# A nanobody against 7-cyano-7-deazaguanine synthase

The target was 7-cyano-7-deazaguanine synthase from Flavobacteriales, or possibly one domain of it. Its site combined helices, strands and loops, with aromatic side chains lying near charged ones.

Target sequence: MKDYVLILASGGIDSTACIQFYKNLDFNIETLFIDYGQVSKYQELKAVKLITDFYNIKLRVIKINITKKEIGEITGRNAFFIFTALMSFYNDRGLIALGIHYGTSYYDCSTDFVNNVQKIIDKYSGETIKISAPFIKFNKKEIYEYCSLEKVPIHLCYSCELGKKQPCGQCLTCKDLELIYASTNK

Starting nanobody: QVQLQESGGGLVQAGGSLRLSCAASGTSSSIKSMGWYRQAPGKQREWVAGINSEGSTIYADFVKGRFTISRDNAKNTVFLQMNSLKPEDTAVYYCNRFPPSDYGVEPPWGKGTQVTVSS

Predicted structure:
């Protein structure tokens, strides 16, 4: 029986790198996309569908209506994602994986956050469900280099925070990608 | 189950060369993507180089062409050729999956091999 992982998929490069990582480990992979009313939800879902079709893996979609529509950091977002995944976790054991990485100032992208949330989950699951963040010690450039090495389909990914059909060039994510493309395409 | 053994470190003067080896045992198949990592005293372990099962390679920026990762899949062995060594390359060097994971799917870290570069 293959080990099981539920991957929180956003349609971005980081979560798609996680899919490739667990594919290489021969895991039974399911993906979860959460529509919580984010500005980019349509473009993100489109990307996730293309990516999951590419990998021939299952996609589950959960919609939770949040009346506030805000751009940028949302307090508690990764904790919300993890516990939503936990509540919908069908297996008695396995991994909940997300593509958080080094180089942000956000608490919910830190090893301390992962360790603290893991302690809570262990009380509920009896230590059978683990949070996995294989890229937590990698910066964005190193994740891009992994994707290049493993031929991750970056062209299917969507990363713009403003939800535009074309990358906006103005959000932090678009600016980070422009710098990475400039440094790696020379 | 899978066990990793690093070797080939030592004391070398700046500008010198060393060749590190990493042997994997306790598995019937090659680990697909492998990496070299290093840890200097008081610092966190950092990635150095990666290689996939087909032999494609990628390097951290600080390598700047000085190191070459390679593998012999038949012997389940990964190598790191280090040229033009600098004192700042002084560290314990480790191999593992690229990227590593702590959740029971990653081989335990080996003891590593010490590289010391004197000026």

Both chains are numbered sequentially, without an antibody scheme. Every structure and every effect on binding came from computation, not experiment. Each step modified the incumbent, the best design so far. Substituted residues always belonged to the binder, and the residues they touched to the target.

## CDR3 and the aromatic patch

The first step changed Ser33 to Thr, Phe98 to Lys and Tyr103 to Asn. Ser33 had hydrogen-bonded to Glu150, Phe98 had rested on Phe138, Tyr146 and Leu149, and Tyr103 had covered Lys130, Ile131 and Ser132. Carrying all three, the binder was predicted to be severely impaired in binding. No reliable complex emerged. Lysine among hydrophobic groups was a plausible but unisolated cause.

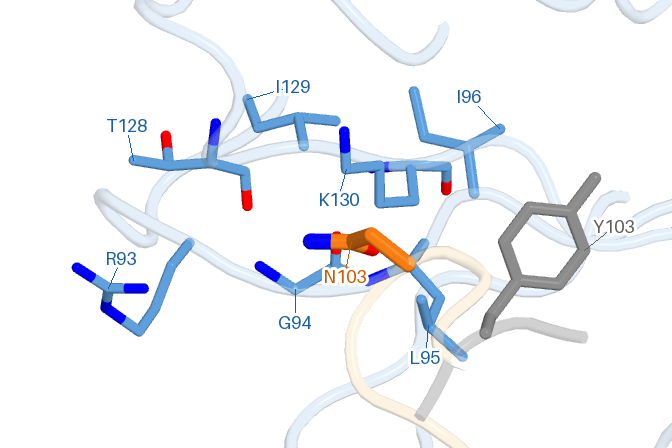
Tyr103 to Asn, overlaid on the earlier pose near Leu95 and Lys130, with the old side chain gray, the new one orange and target residues blue. Throughout, dashed lines are the polar contacts of just the one model drawn; the text follows the consensus of the predictions, so the two can differ.

Pro99 to Ile replaced a ring nestled among Phe21, Phe135, Phe138 and Tyr146. It seemed highly unfavorable to predicted binding, and the binder could not be placed with confidence. Isoleucine is also hydrophobic, so proline's compact shape or backbone restraint probably mattered.

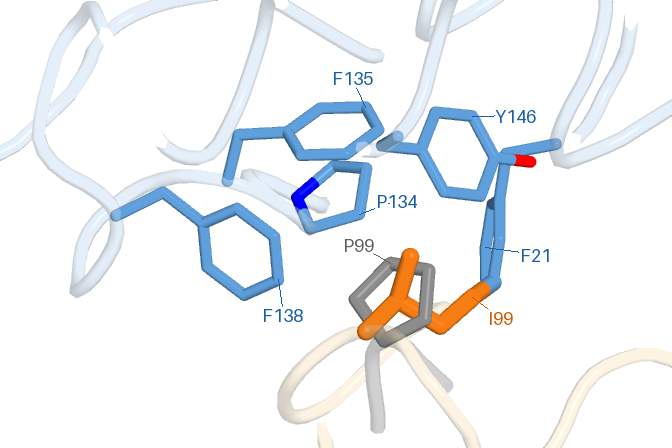
Pro99 to Ile among the target's Phe21, Phe135, Phe138 and Tyr146.

Next came Ile51 to Gly, Asn52 to Tyr and Pro99 to Glu. Ile51 had grazed Leu149, Asn52 had leaned on it and hydrogen-bonded to its backbone, and Pro99 had occupied the aromatic patch. The result was predicted to be a far looser binder than the incumbent, with no trustworthy pose. A carboxylate among aromatics looked costly, though any of the three could have contributed.

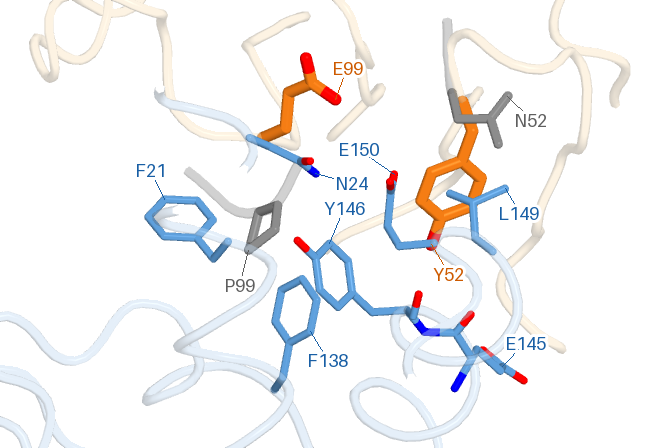
Pro99 to Glu and Asn52 to Tyr, overlaid on the earlier pose near the target's Phe138, Tyr146 and Leu149.

Phe98 to Met and Tyr103 to Thr removed the rings lying against Phe138, Tyr146 and Leu149 and against the Lys130 to Ser132 strand, respectively. With these introduced, predicted affinity rose, making this the incumbent. Met98 kept Phe138 and Tyr146, Thr103 only brushed Ile131, Ser132 and Ala133, and the binder's Val105 loosened from Leu25 and Phe27. Thinner contacts did not explain the gain; perhaps the slimmer loop settled more easily.

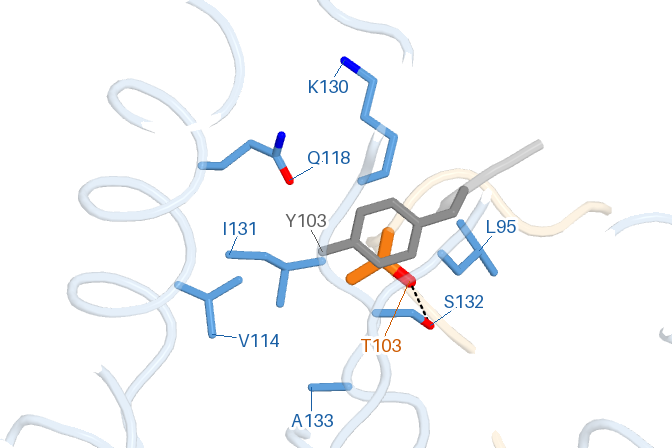
Tyr103 to Thr near the target's Lys130, Ile131, Ser132 and Ala133.

Met98 to Phe and Thr103 to Tyr reversed those substitutions, alongside Val105 to Ile. Met98 had lain on Phe138 and Tyr146, Thr103 had skimmed Ile131 to Ala133, and Val105 had grazed Phe21, Leu25 and Leu95. The modelled complex was weaker. Phe98 regained Leu149, Tyr103 met Leu95, Ile105 merely brushed Leu25, and the binder's Pro99 lost Pro134. This fitted a preference for the slimmer pair, without separating the three effects.

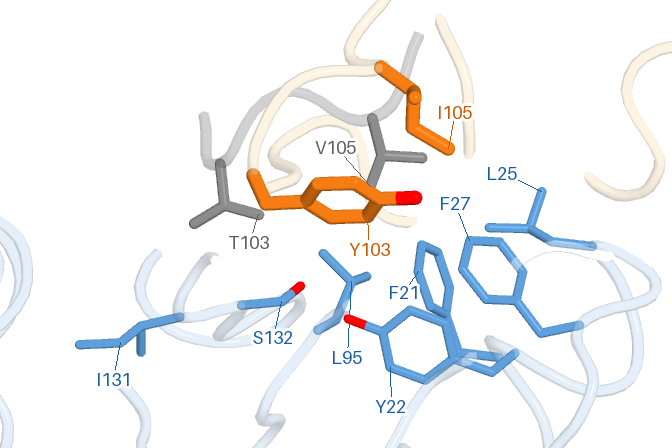
Thr103 to Tyr and Val105 to Ile near the target's Leu25, Leu95 and Ile131.

## The helix around Leu149 and Glu150

Asn52 to Tyr was then paired with Ile58 to Phe. Both old residues had touched Leu149, Asn52 also bonding to its backbone and Ile58 reaching Glu145. Carrying the two rings, the binder was greatly impaired in predicted binding and found no dependable pose. There may have been too little room against the helix.

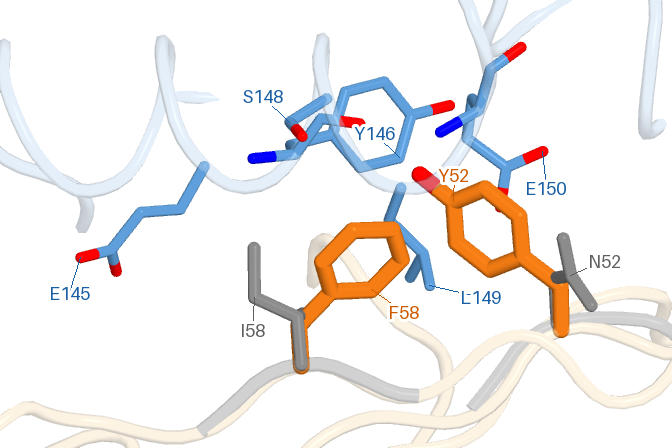
Asn52 to Tyr and Ile58 to Phe, overlaid on the earlier pose beside the target's Glu145 and Leu149.

Ser33 to Ile replaced the hydroxyl that had hydrogen-bonded to Glu150. It appeared favorable to computed binding and entered the incumbent. Ile33 lay against Tyr146 and Glu150, while the binder's Asn52 gained a hydrogen bond to Glu150. The design had probably added hydrophobic contact without leaving the carboxylate unpartnered.

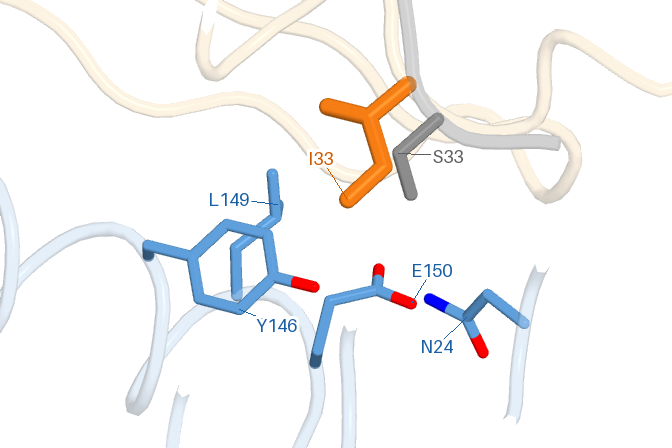
Ser33 to Ile beside the target's Tyr146 and Glu150.

## The middle of CDR3

Pro99 to Arg came with Ser101 to Pro. Pro99 had been touching Pro134 as well as the aromatics, and Ser101 had skimmed Phe21 and Pro134. This was predicted to be a much looser binder, and no convincing complex formed. A long, charged side chain presumably suited the patch poorly, and the new proline may have bent the loop.

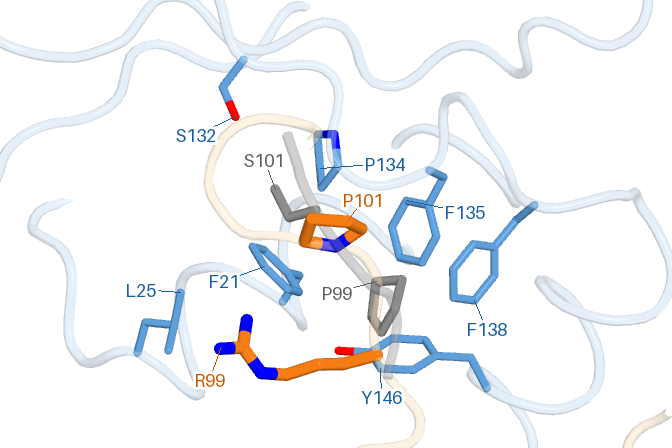
Pro99 to Arg and Ser101 to Pro near the target's Phe21, Pro134 and Phe138.

Another step combined Pro99 to Phe, in the same patch, with Asp102 to Pro, where aspartate had hydrogen-bonded to the Ala133 backbone. With both introduced, computed affinity fell steeply and the pose became uncertain. Either substitution might have distorted the loop.

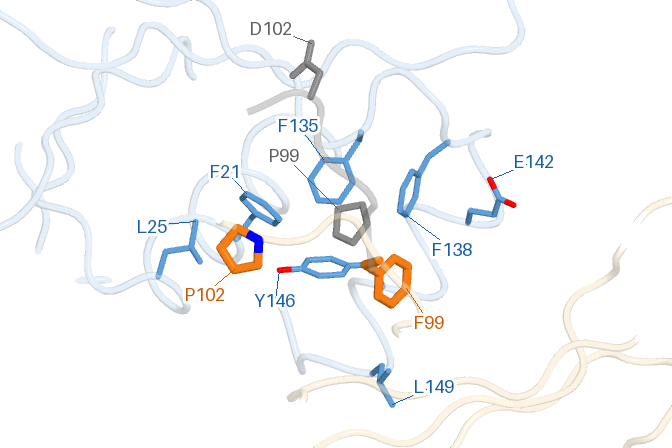
Pro99 to Phe and Asp102 to Pro, with the target's Phe21, Phe138 and Tyr146.

Pro99 to Phe was then tested alone, against the same aromatics and Pro134. The predicted complex was far weaker, again without a credible pose. Phenylalanine therefore sufficed to account for the preceding result; an aromatic pocket need not welcome another aromatic ring.

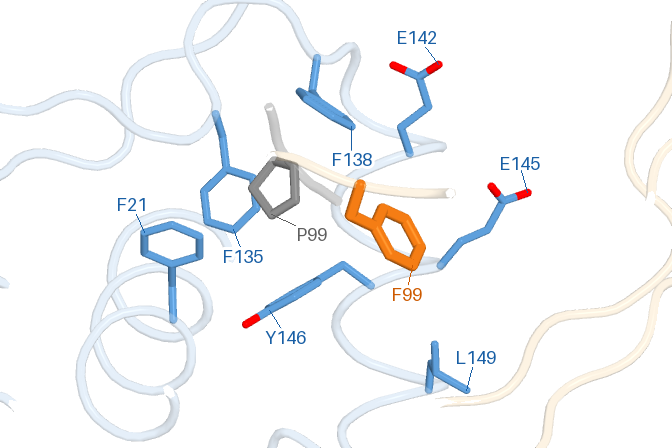
Pro99 to Phe among the target's Phe21, Phe135, Phe138 and Tyr146.

Met98 to Ile and Ser101 to Leu altered residues that had rested on Phe138 and Tyr146 and grazed Phe21 and Pro134, respectively. Carrying these, the binder was impaired in modelled binding. The pose shifted: Leu101 met Phe21 and Phe27 and the binder's Arg97 reached Leu25, but Ile98 hardly reached Phe138 or Tyr146. The new contacts apparently did not repay that loss.

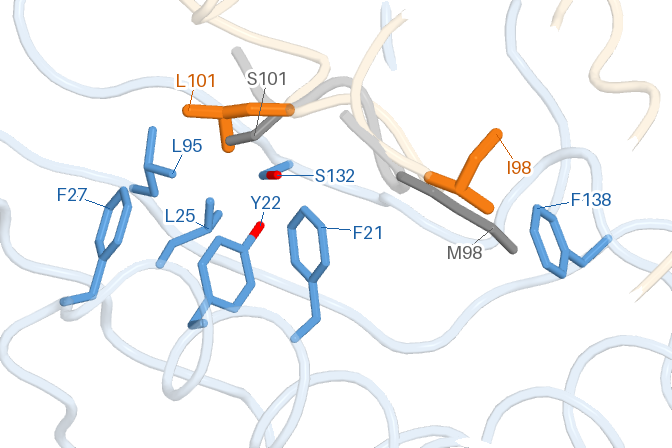
Ser101 to Leu and Met98 to Ile near the target's Phe21, Phe27 and Phe138, with the old binder overlaid on the new pose.

## The edges of the interface

Glu106 to Pro changed a residue with no stable target contact. It seemed inconsequential for predicted binding and was not kept. Proline likewise stayed clear of the target, probably explaining the indifference.

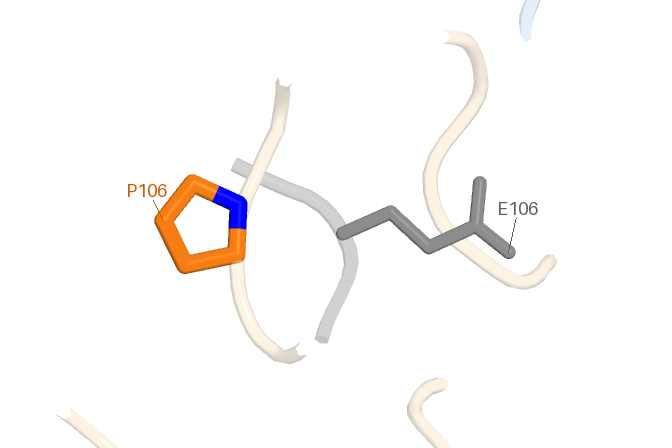
Glu106 to Pro, with no target residue close enough to draw.

Asn52 to Gly, Arg97 to His and Ser101 to Phe followed. Asn52 had engaged Leu149 and Glu150, Arg97 had lain on Phe21, and Ser101 had brushed Phe21 and Pro134. The product was a far looser binder in the prediction. Phe101 met Phe21 and Leu25, but Gly52 lost the hydrogen bonds, His97 made no lasting contact, and the binder's Met98 left Tyr146. These losses likely outweighed the added ring.

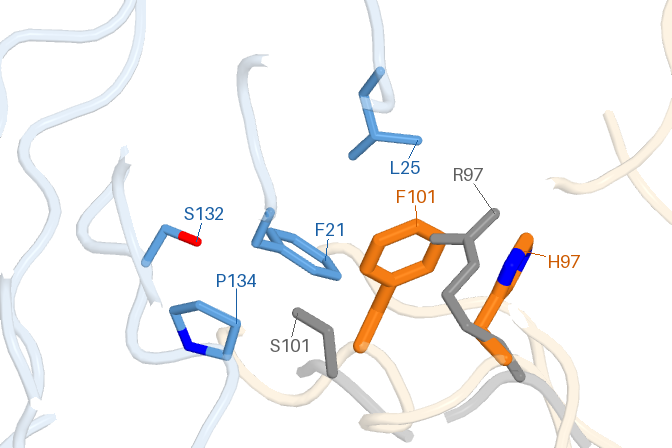
Ser101 to Phe and Arg97 to His near the target's Phe21, Leu25 and Pro134.

The next step made Lys32 to Thr, Ile51 to Val and Asn52 to Ser. Lys32 had touched Asn24 and formed a salt bridge with Glu150, Ile51 had no consistent partner, and Asn52 had held Leu149 and Glu150. With these introduced, predicted affinity dropped sharply. Thr32 hydrogen-bonded to Asn24 and Glu150, but neither Val51 nor Ser52 engaged the target. Serine seemed too short, and losing the salt bridge may also have hurt.

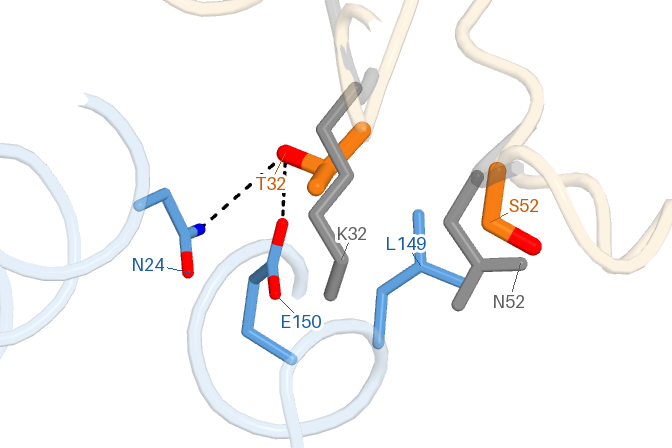
Lys32 to Thr and Asn52 to Ser beside the target's Asn24, Leu149 and Glu150.

Asp102 to Met removed the side chain that had hydrogen-bonded to the Ala133 backbone. The modelled complex was about as tight as before, and the incumbent stood. Met102 lay on Phe21, Leu25 and Phe27, with backbone hydrogen bonds to Tyr22 and Ser132. One set of contacts had apparently been traded for another of similar worth.

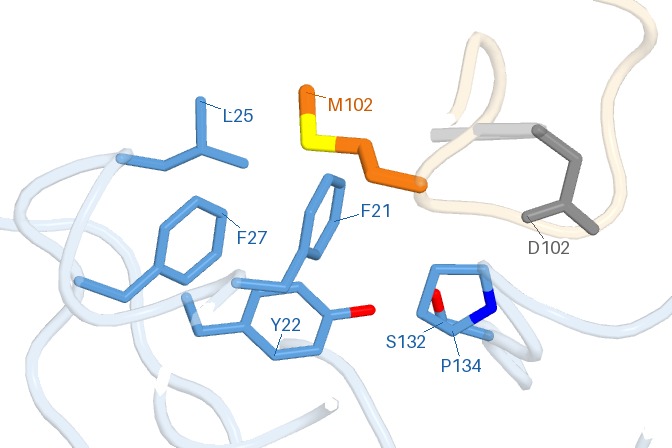
Asp102 to Met near the target's Phe21, Leu25, Phe27 and Ser132, with the old binder overlaid on the new pose.

## CDR3 and its neighboring loops

Pro99 to Ile recurred in the current incumbent, where proline touched the aromatics and Pro134. Carrying it, the binder was predicted to be badly impaired, with no reliable placement. The intervening substitutions had evidently not relaxed the preference for proline.

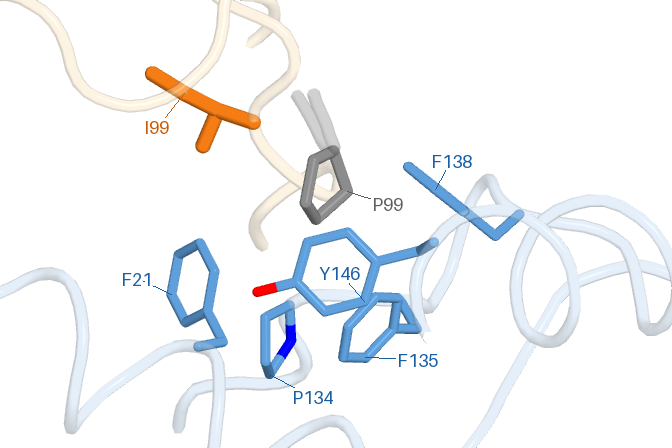
Pro99 to Ile among the target's Phe21, Pro134, Phe138 and Tyr146.

Glu54 to Gly, Glu106 to Pro and Pro107 to Leu all replaced residues lacking persistent target contacts. Together they seemed favorable to predicted binding, and all were carried forward. None of the new residues engaged the target, but the binder's Thr103 gained a hydrogen bond to the Ile131 backbone and its Val105 settled on Phe21. The effect was probably indirect, through loop shape or reduced negative charge. Pro106 alone had been neutral, and individual credit remained unresolved.

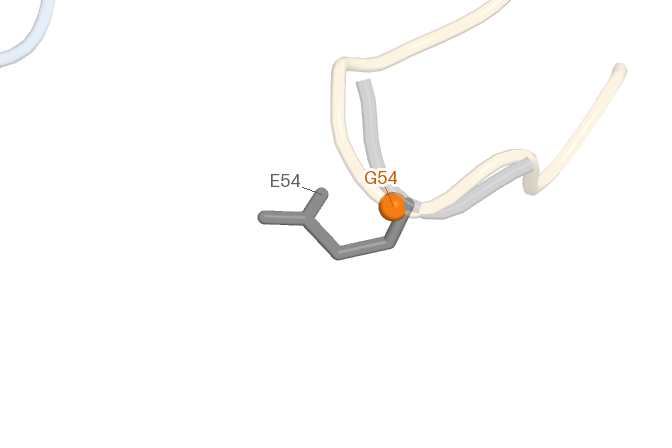
Glu54 to Gly, with no target residue close enough to draw.

Ile33 to Ala, Asn52 to Pro and Arg97 to Thr came together. Ile33 had rested on Tyr146 and Glu150, Asn52 had touched Leu149 and bonded to Glu150, and Arg97 had lain on Phe21. The variant was computed to be a much looser binder. In a shifted pose, Ala33 met Asn24, Pro52 kept only Leu149, and Thr97 met Leu25. CDR1 gained contacts with Leu25 and Asp26, while the binder's Trp47 lost Phe138 and Glu142 and its Ile58 lost Glu145. Shortening several anchors at once probably let the binder slide.

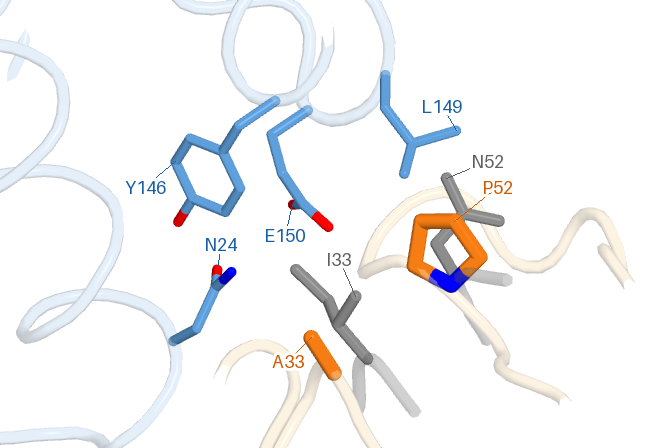
Ile33 to Ala and Asn52 to Pro near the target's Asn24, Tyr146, Leu149 and Glu150.

## What the target asked of a binder

The best design carried Ser33 to Ile, Glu54 to Gly, Phe98 to Met, Tyr103 to Thr, Glu106 to Pro and Pro107 to Leu. It was predicted to bind far better than the start, with a confidently modelled interface.

Final nanobody: QVQLQESGGGLVQAGGSLRLSCAASGTSSSIKIMGWYRQAPGKQREWVAGINSGGSTIYADFVKGRFTISRDNAKNTVFLQMNSLKPEDTAVYYCNRMPPSDTGVPLPWGKGTQVTVSS

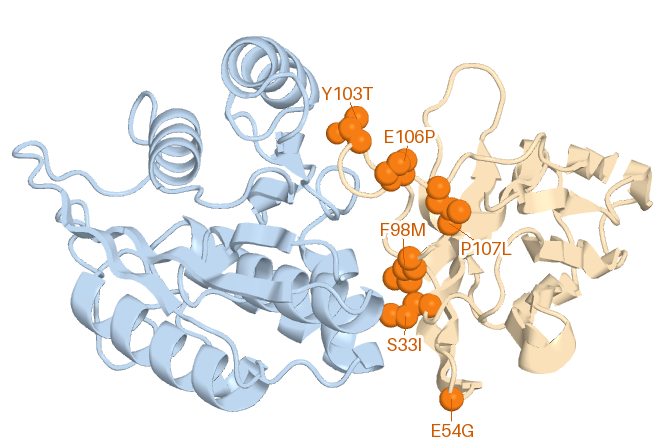
The final complex, with the target pale blue, the binder pale orange and the substituted side chains as orange spheres.

The predictions favored a compact proline at binder position 99, against the target's Phe21, Pro134, Phe135, Phe138 and Tyr146. At the helix, they favored hydrophobic Ile33 on Tyr146 and polar Asn52 bonding to Glu150, although position 52 was never changed alone. Flexible Met98 on Phe138 and small Thr103 by the Ile131 backbone were preferred as a pair, while position 102 accepted aspartate or methionine.

Around this core, the binder's Arg97 and Val105 covered Phe21, Trp47 and Ile58 supplied further packing, and Asp61 formed a salt bridge with the target's Lys141. The predictions argued against replacing Pro99 and, less cleanly, against disturbing Asn52, shortening Arg97 or adding bulk at 58 or 101. Extra hydrophobic contact seemed worthwhile only when the existing anchors stayed in place.